Engineer: How can a small protein grip a surface that mixes helices with strands, and small side chains with long charged ones? The target is a senescence domain-containing protein from a Candidatus Rokubacteria bacterium.

Its sequence, possibly a single domain, is: MHEQKHIVETVKTGIIESIRGTGEVVDAAIDTVSGTLVHTLKSTGAVGAALTGTVSDVLRGAILGTAHVGADIRGAAKGGVIGVIRTTQEIGVEATESISAGARAVVKSAAEVGGDLGSAARSAVEGSIVGAKELGLRAEEAASAAASGAIKGAGEVSATAGDEVRRAVTGVIAGVKVAVKEPFKKAEERKAR

The starting 63-residue minibinder is: DSDFSLSKGEDVVLIIFEREDGSYFISAMIFKNGSVKRRASNSADDEEDLEEAIEEVLELLEE

Analyst: It has to bury nonpolar surface while leaving charges with partners or water. All structures and outcomes here are computed predictions, not laboratory measurements.

Engineer: What does I16K do in the binder's first strand?

Analyst: The start has no reliable placement on the target, so Ile16 has no assignable contacts. The swap scores below the start. The variant cannot be placed either, leaving the cause unclear.

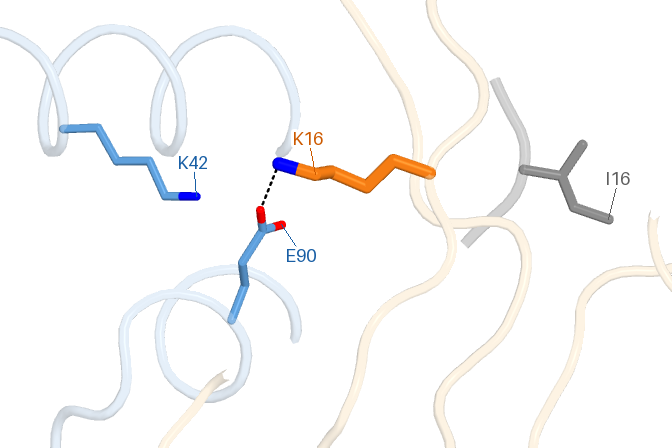
I16K is shown with target Lys42 and Glu90, the old side chain in gray, the new in orange and target residues in blue. In every panel, a dashed line is a polar contact in that particular model; the text counts only contacts that most of the models share.

Engineer: And V13E, on the same strand?

Analyst: Val13 likewise has no defined partners. The prediction is essentially unchanged, still without a settled pose, and the start remains the working design.

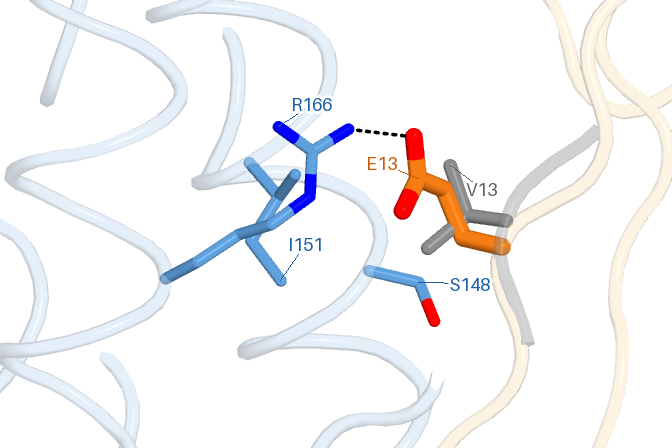
V13E is shown with target Ser148, Ile151 and Arg166.

Engineer: What about M29F, in the second strand?

Analyst: Met29 has no dependable contacts either. The modelled interface improves, and the swap is kept. The binder now has a defined pose, with Phe29 against target Thr96, Ser144, Ala145 and Ser148. These small helical residues probably leave room for a rigid, flat ring.

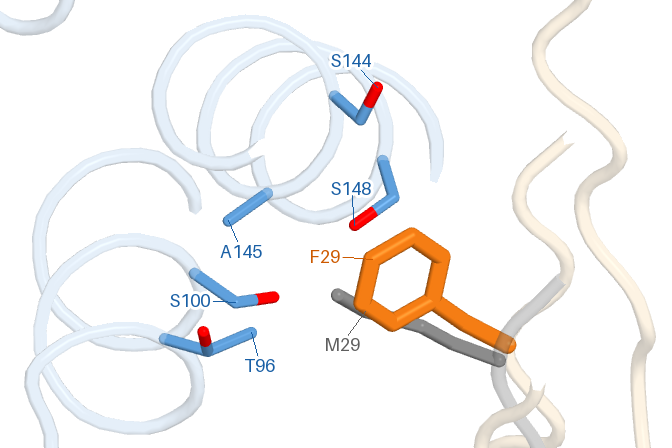
M29F is shown with target Thr96, Ser144, Ala145 and Ser148.

Engineer: How do D11N, F29Y and R39K fare together?

Analyst: Binder Asp11 forms a salt bridge with target Lys152, Phe29 occupies its patch, and binder Arg39 pairs with target Glu94 while touching Thr96. The trio underperforms in silico and is dropped. The pose becomes uncertain, perhaps through weakened charge pairing or a buried hydroxyl, but no swap is isolated.

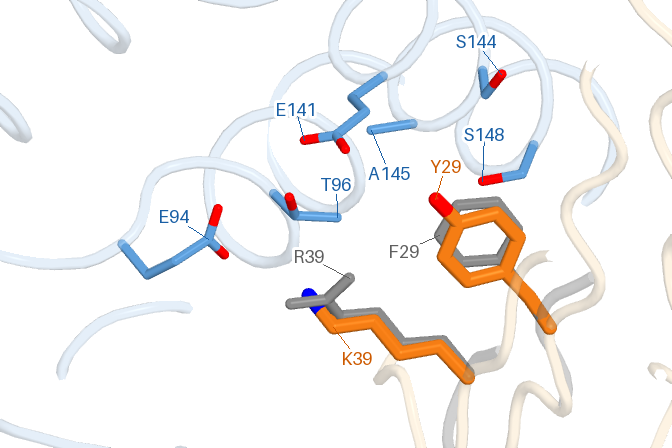
F29Y and R39K are shown with target Glu94, Thr96, Ser144 and Ser148.

Engineer: What happens with L14K?

Analyst: Leu14, in the first strand, only grazes target Lys181. The variant scores far below the working design and has no reliable pose. Repulsion between the two lysines is a plausible cause.

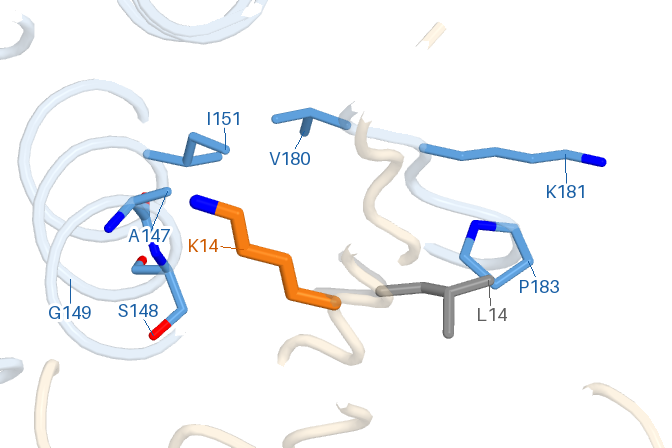
L14K is shown with target Val180, Lys181 and Pro183.

Engineer: And F25H, in the second strand?

Analyst: Phe25 lies against target Glu140 and Glu141. This swap is expected to hurt. No clear placement survives, possibly because the smaller, more polar ring covers the glutamates' carbon stems less well.

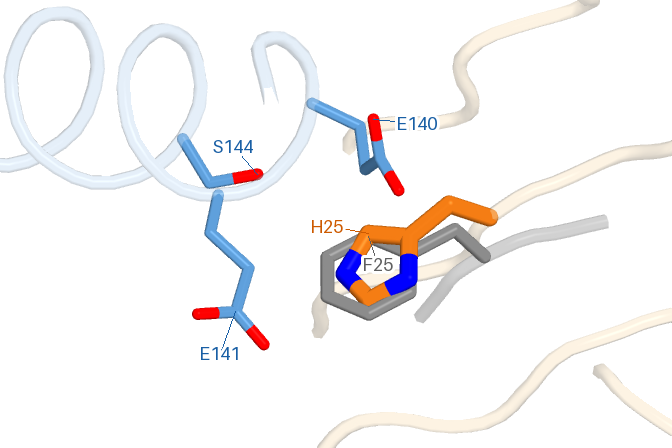
F25H is shown with target Glu140, Glu141 and Ser144.

Engineer: What does F17I do?

Analyst: Phe17, in the first strand, touches target Glu140, Val176, Lys177 and Val178. The modelled interface improves greatly, and the swap joins the working design. Ile17 keeps all those partners except Lys177, which now packs against binder Glu18 and shares a backbone hydrogen bond with it. Binder Leu14 also settles against target Lys181. The compact, beta-branched side chain probably lets the two proteins' strands pair more closely.

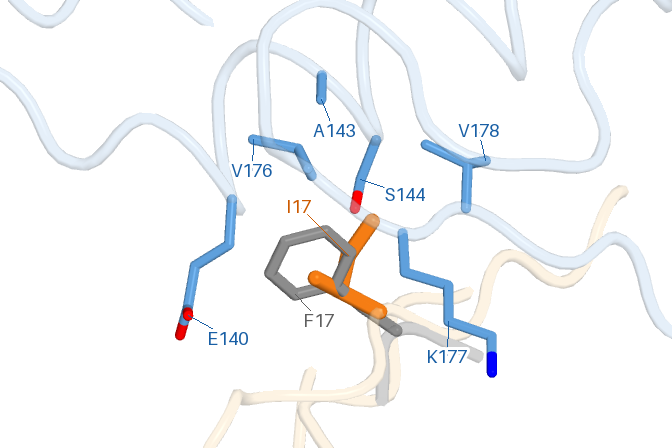
F17I is shown with target Glu140, Val176, Lys177 and Val178.

Engineer: What comes of combining D1H, L6D and F29R?

Analyst: Binder loop residue Asp1 brushes target Arg190 and Arg193, Leu6 has no lasting partner, and Phe29 covers its helical patch. This trial scores below the working design. Of that patch, Arg29 retains only Ala145, and binder Arg39 leaves target Thr96. New contacts, including binder Phe4 against target Glu182 and Pro183, do not compensate. Losing the ring may be responsible, though the loop swaps could contribute.

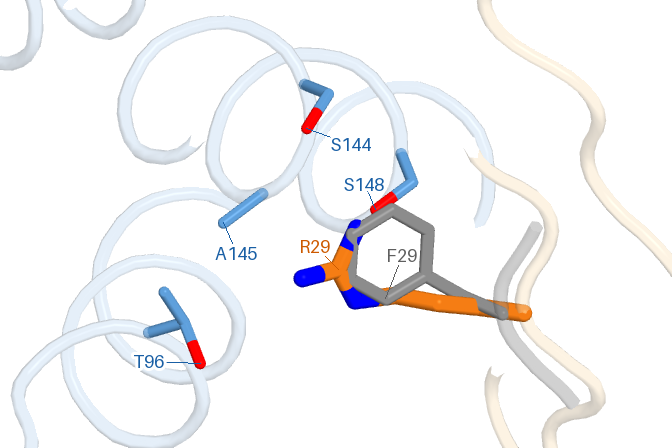
F29R is shown with target Thr96, Ser144, Ala145 and Ser148.

Engineer: How about D11E?

Analyst: Asp11, in the first strand, pairs with target Lys152. The variant scores about level and is not adopted. Glu11 makes the same salt bridge, suggesting that the flexible lysine accommodates either length.

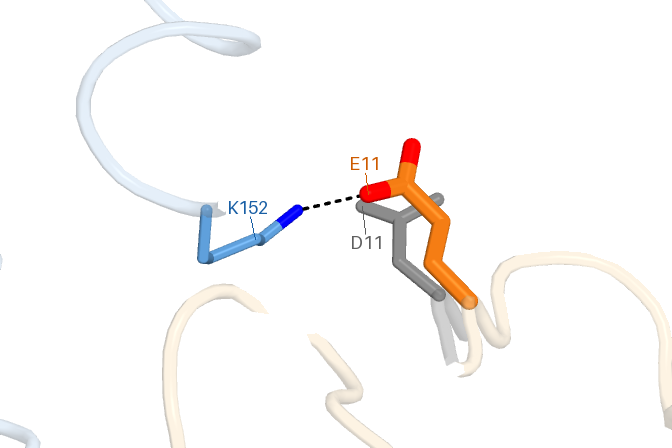
D11E is shown with target Lys152.

Engineer: And S5N?

Analyst: Ser5 sits in a binder loop without a persistent target contact. The prediction hardly moves, so serine stays. Asn5 finds no partner either, which likely explains the indifference.

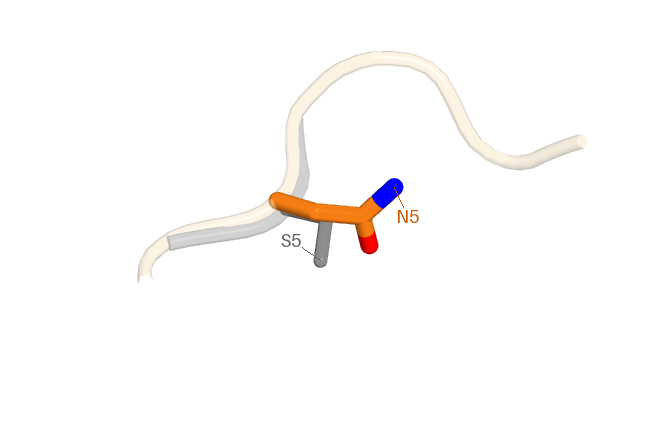
S5N is shown, with no target residue near enough to draw.

Engineer: What do L14I, N33G and S35N do together?

Analyst: Binder Leu14 rests against target Lys181 and hydrogen-bonds to it backbone to backbone. Asn33, in a loop, has no steady partner, and third-strand Ser35 skims target Thr52. The combination outperforms the working design in silico, and all three carry forward.

Ile14 preserves both interactions, Gly33 stays unengaged, and Asn35 hydrogen-bonds to Thr52. Binder Phe31 gains target Gly149, while binder Ile16 loses its packing with Lys181 and binder Gly34 its hydrogen bond to target Arg104. The new bond, an easier turn or isoleucine's strand preference could each help, but their effects cannot be separated.

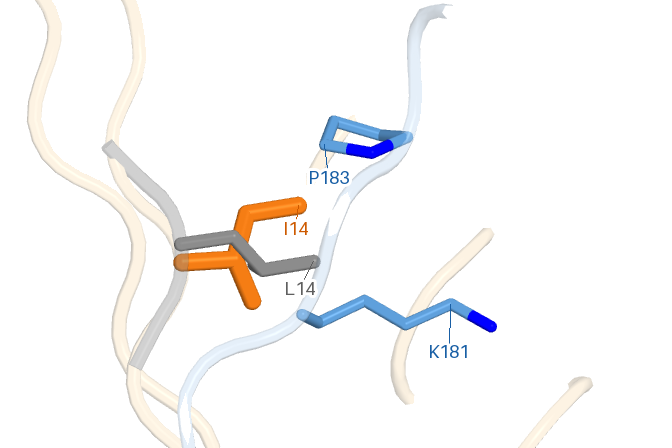
L14I is shown with target Lys181 and Pro183.

Engineer: What about D11G, E18D and R19L, all in the first strand?

Analyst: The old residues form salt bridges with target Lys152, Lys177 and Glu140, respectively, although Arg19 also lies near the like charge of target Arg138. The modelled interface deteriorates. Asp18 retains its interactions, but the other two bridges vanish and binder Phe31 loses Gly149. The lost pairs may outweigh any relief from repulsion.

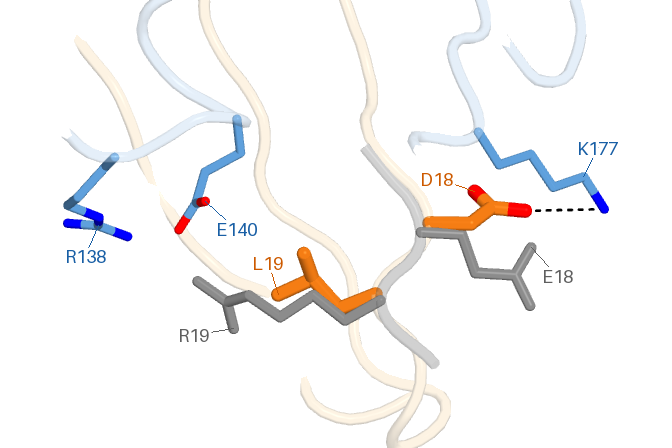
E18D and R19L are shown with target Arg138, Glu140 and Lys177.

Engineer: How does F31L fare?

Analyst: Phe31, in the second strand, covers target Ser148, Gly149 and Lys152. The swap is expected to hurt badly. Leu31 merely grazes target Ile151, binder Phe29 loses Thr96, and binder Arg39 loses its bridge to Glu94, despite some new packing along the first strand. A broad ring probably suits the shallow surface at the glycine and steadies neighbouring contacts.

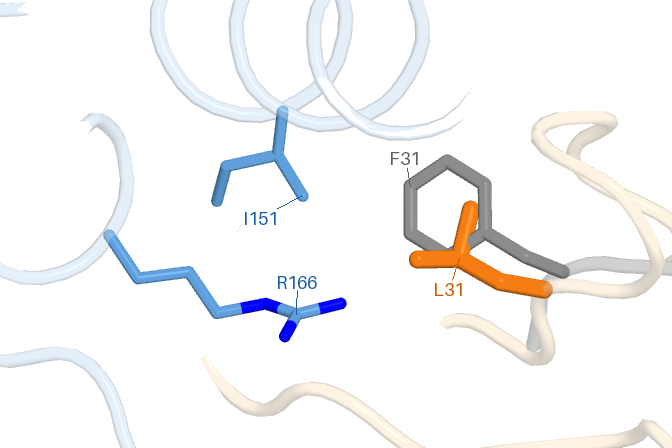
F31L is shown with target Ile151 and Arg166.

Engineer: And V13I?

Analyst: Val13 sits against target Ser148 and Ile151. The two designs are roughly tied in silico, so valine remains. Ile13 also reaches target Lys152, but the extra carbon apparently adds little.

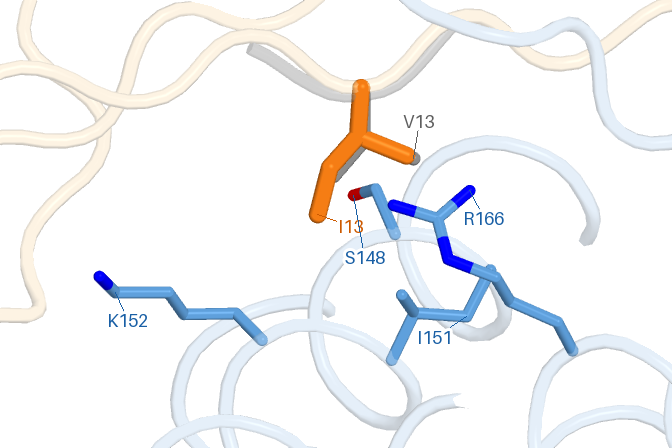
V13I is shown with target Ser148, Ile151 and Lys152.

Engineer: What follows from D1E, I17G and S27Q?

Analyst: Binder Asp1 now has no stable contact, Ile17 meets target Glu140, Val176 and Val178, and binder Ser27 lightly touches target Ser144. This trial scores far below the working design, with no trustworthy pose. Glycine may remove packing and loosen the strand, or glutamine may crowd the target helix. No single swap can be blamed.

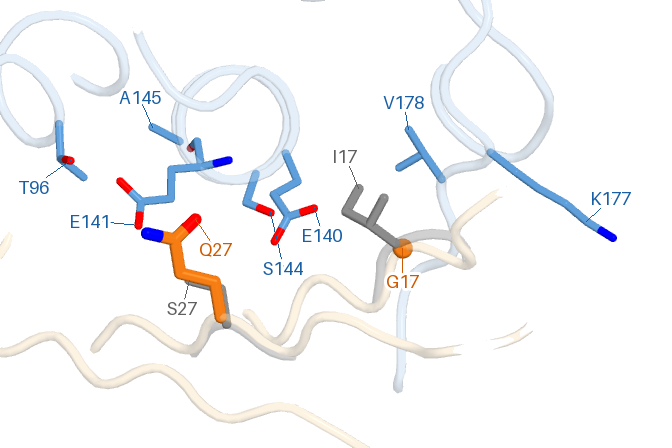
I17G and S27Q are shown with target Glu140, Ser144 and Val178.

Engineer: How about F25N, G33L and V36A?

Analyst: Binder Phe25 covers target Glu140 and Glu141, Gly33 has no regular partner, and third-strand Val36 touches target Glu97. The modelled interface deteriorates sharply. The binder adopts a different pose, with Asn25 just reaching Glu140 and neither Leu33 nor Ala36 engaged. Lost nonpolar packing would fit the F25H result, though an altered turn may also matter.

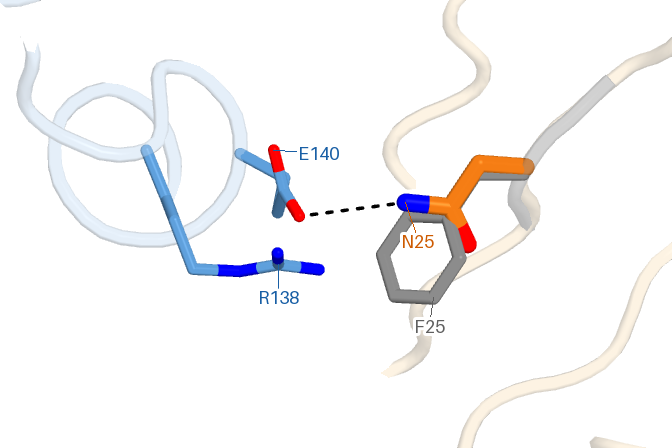
F25N is shown with target Arg138 and Glu140.

Engineer: What does F31G do?

Analyst: Phe31 still spans target Ser148, Gly149 and Lys152. The variant underperforms by a wide margin in silico. Gly31 scarcely meets Lys152, and binder Phe29 again loses Thr96, although binder Ile16 regains Lys181. Together with F31L, this suggests the patch needs the ring's size and shape.

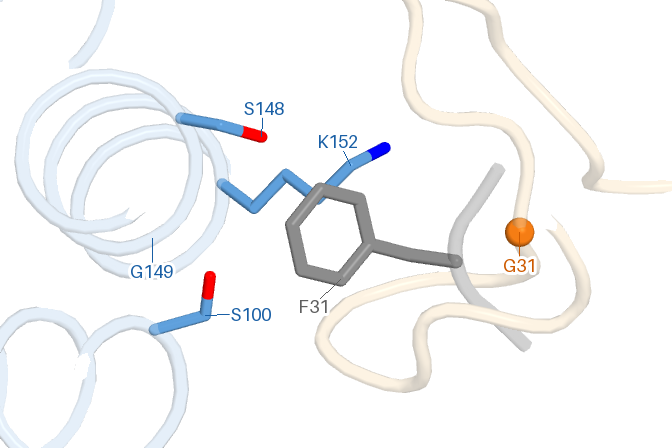
F31G is shown with target Ser148, Gly149 and Lys152.

Engineer: Which design comes out best overall?

Analyst: The one carrying M29F, F17I, L14I, N33G and S35N. It scores far above the start, and its interface is predicted with confidence.

Its sequence is: DSDFSLSKGEDVVIIIIEREDGSYFISAFIFKGGNVKRRASNSADDEEDLEEAIEEVLELLEE

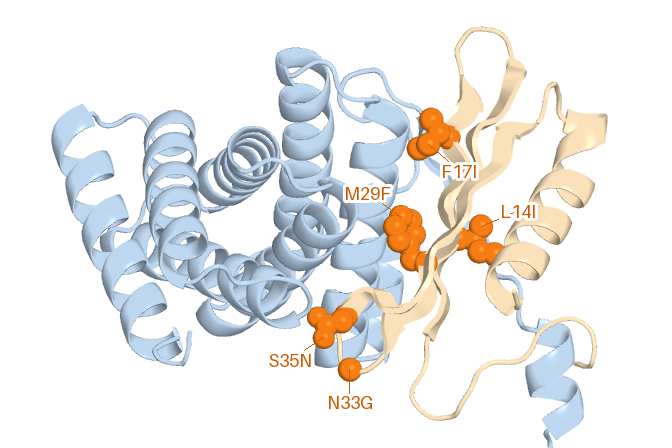
The final complex is shown with the target in pale blue, the binder in pale orange and side chains that differ from the start as orange spheres.

Engineer: So what does this target want from a binder?

Analyst: The predictions favor a paired strand beside a face of aromatic rings. Binder positions 14, 16 and 18 make backbone hydrogen bonds with target Lys181, Ala179 and Lys177. Branched nonpolar side chains suit this strand, especially isoleucine at 17, while valine and isoleucine serve alike at 13. Binder Ile15 packs against target Ser144, Ala147, Ser148 and Val180, though no trial varies it.

On the second strand, they favor phenylalanine at 29 and 31, over the target's small helical residues, and at 25, against Glu140 and Glu141. Around these, the preferred design pairs acids at 11 and 18 with target Lys152 and Lys177, and arginines at 19 and 39 with target Glu140 and Glu94. The evidence for those charges, and for Asn35, is weaker because it comes mostly from combined swaps.

The predictions argue against lysine at 14, a return to phenylalanine at 17, and smaller or more polar replacements for the three rings. Less directly, they also disfavor glycine at 17 and removing the salt bridges.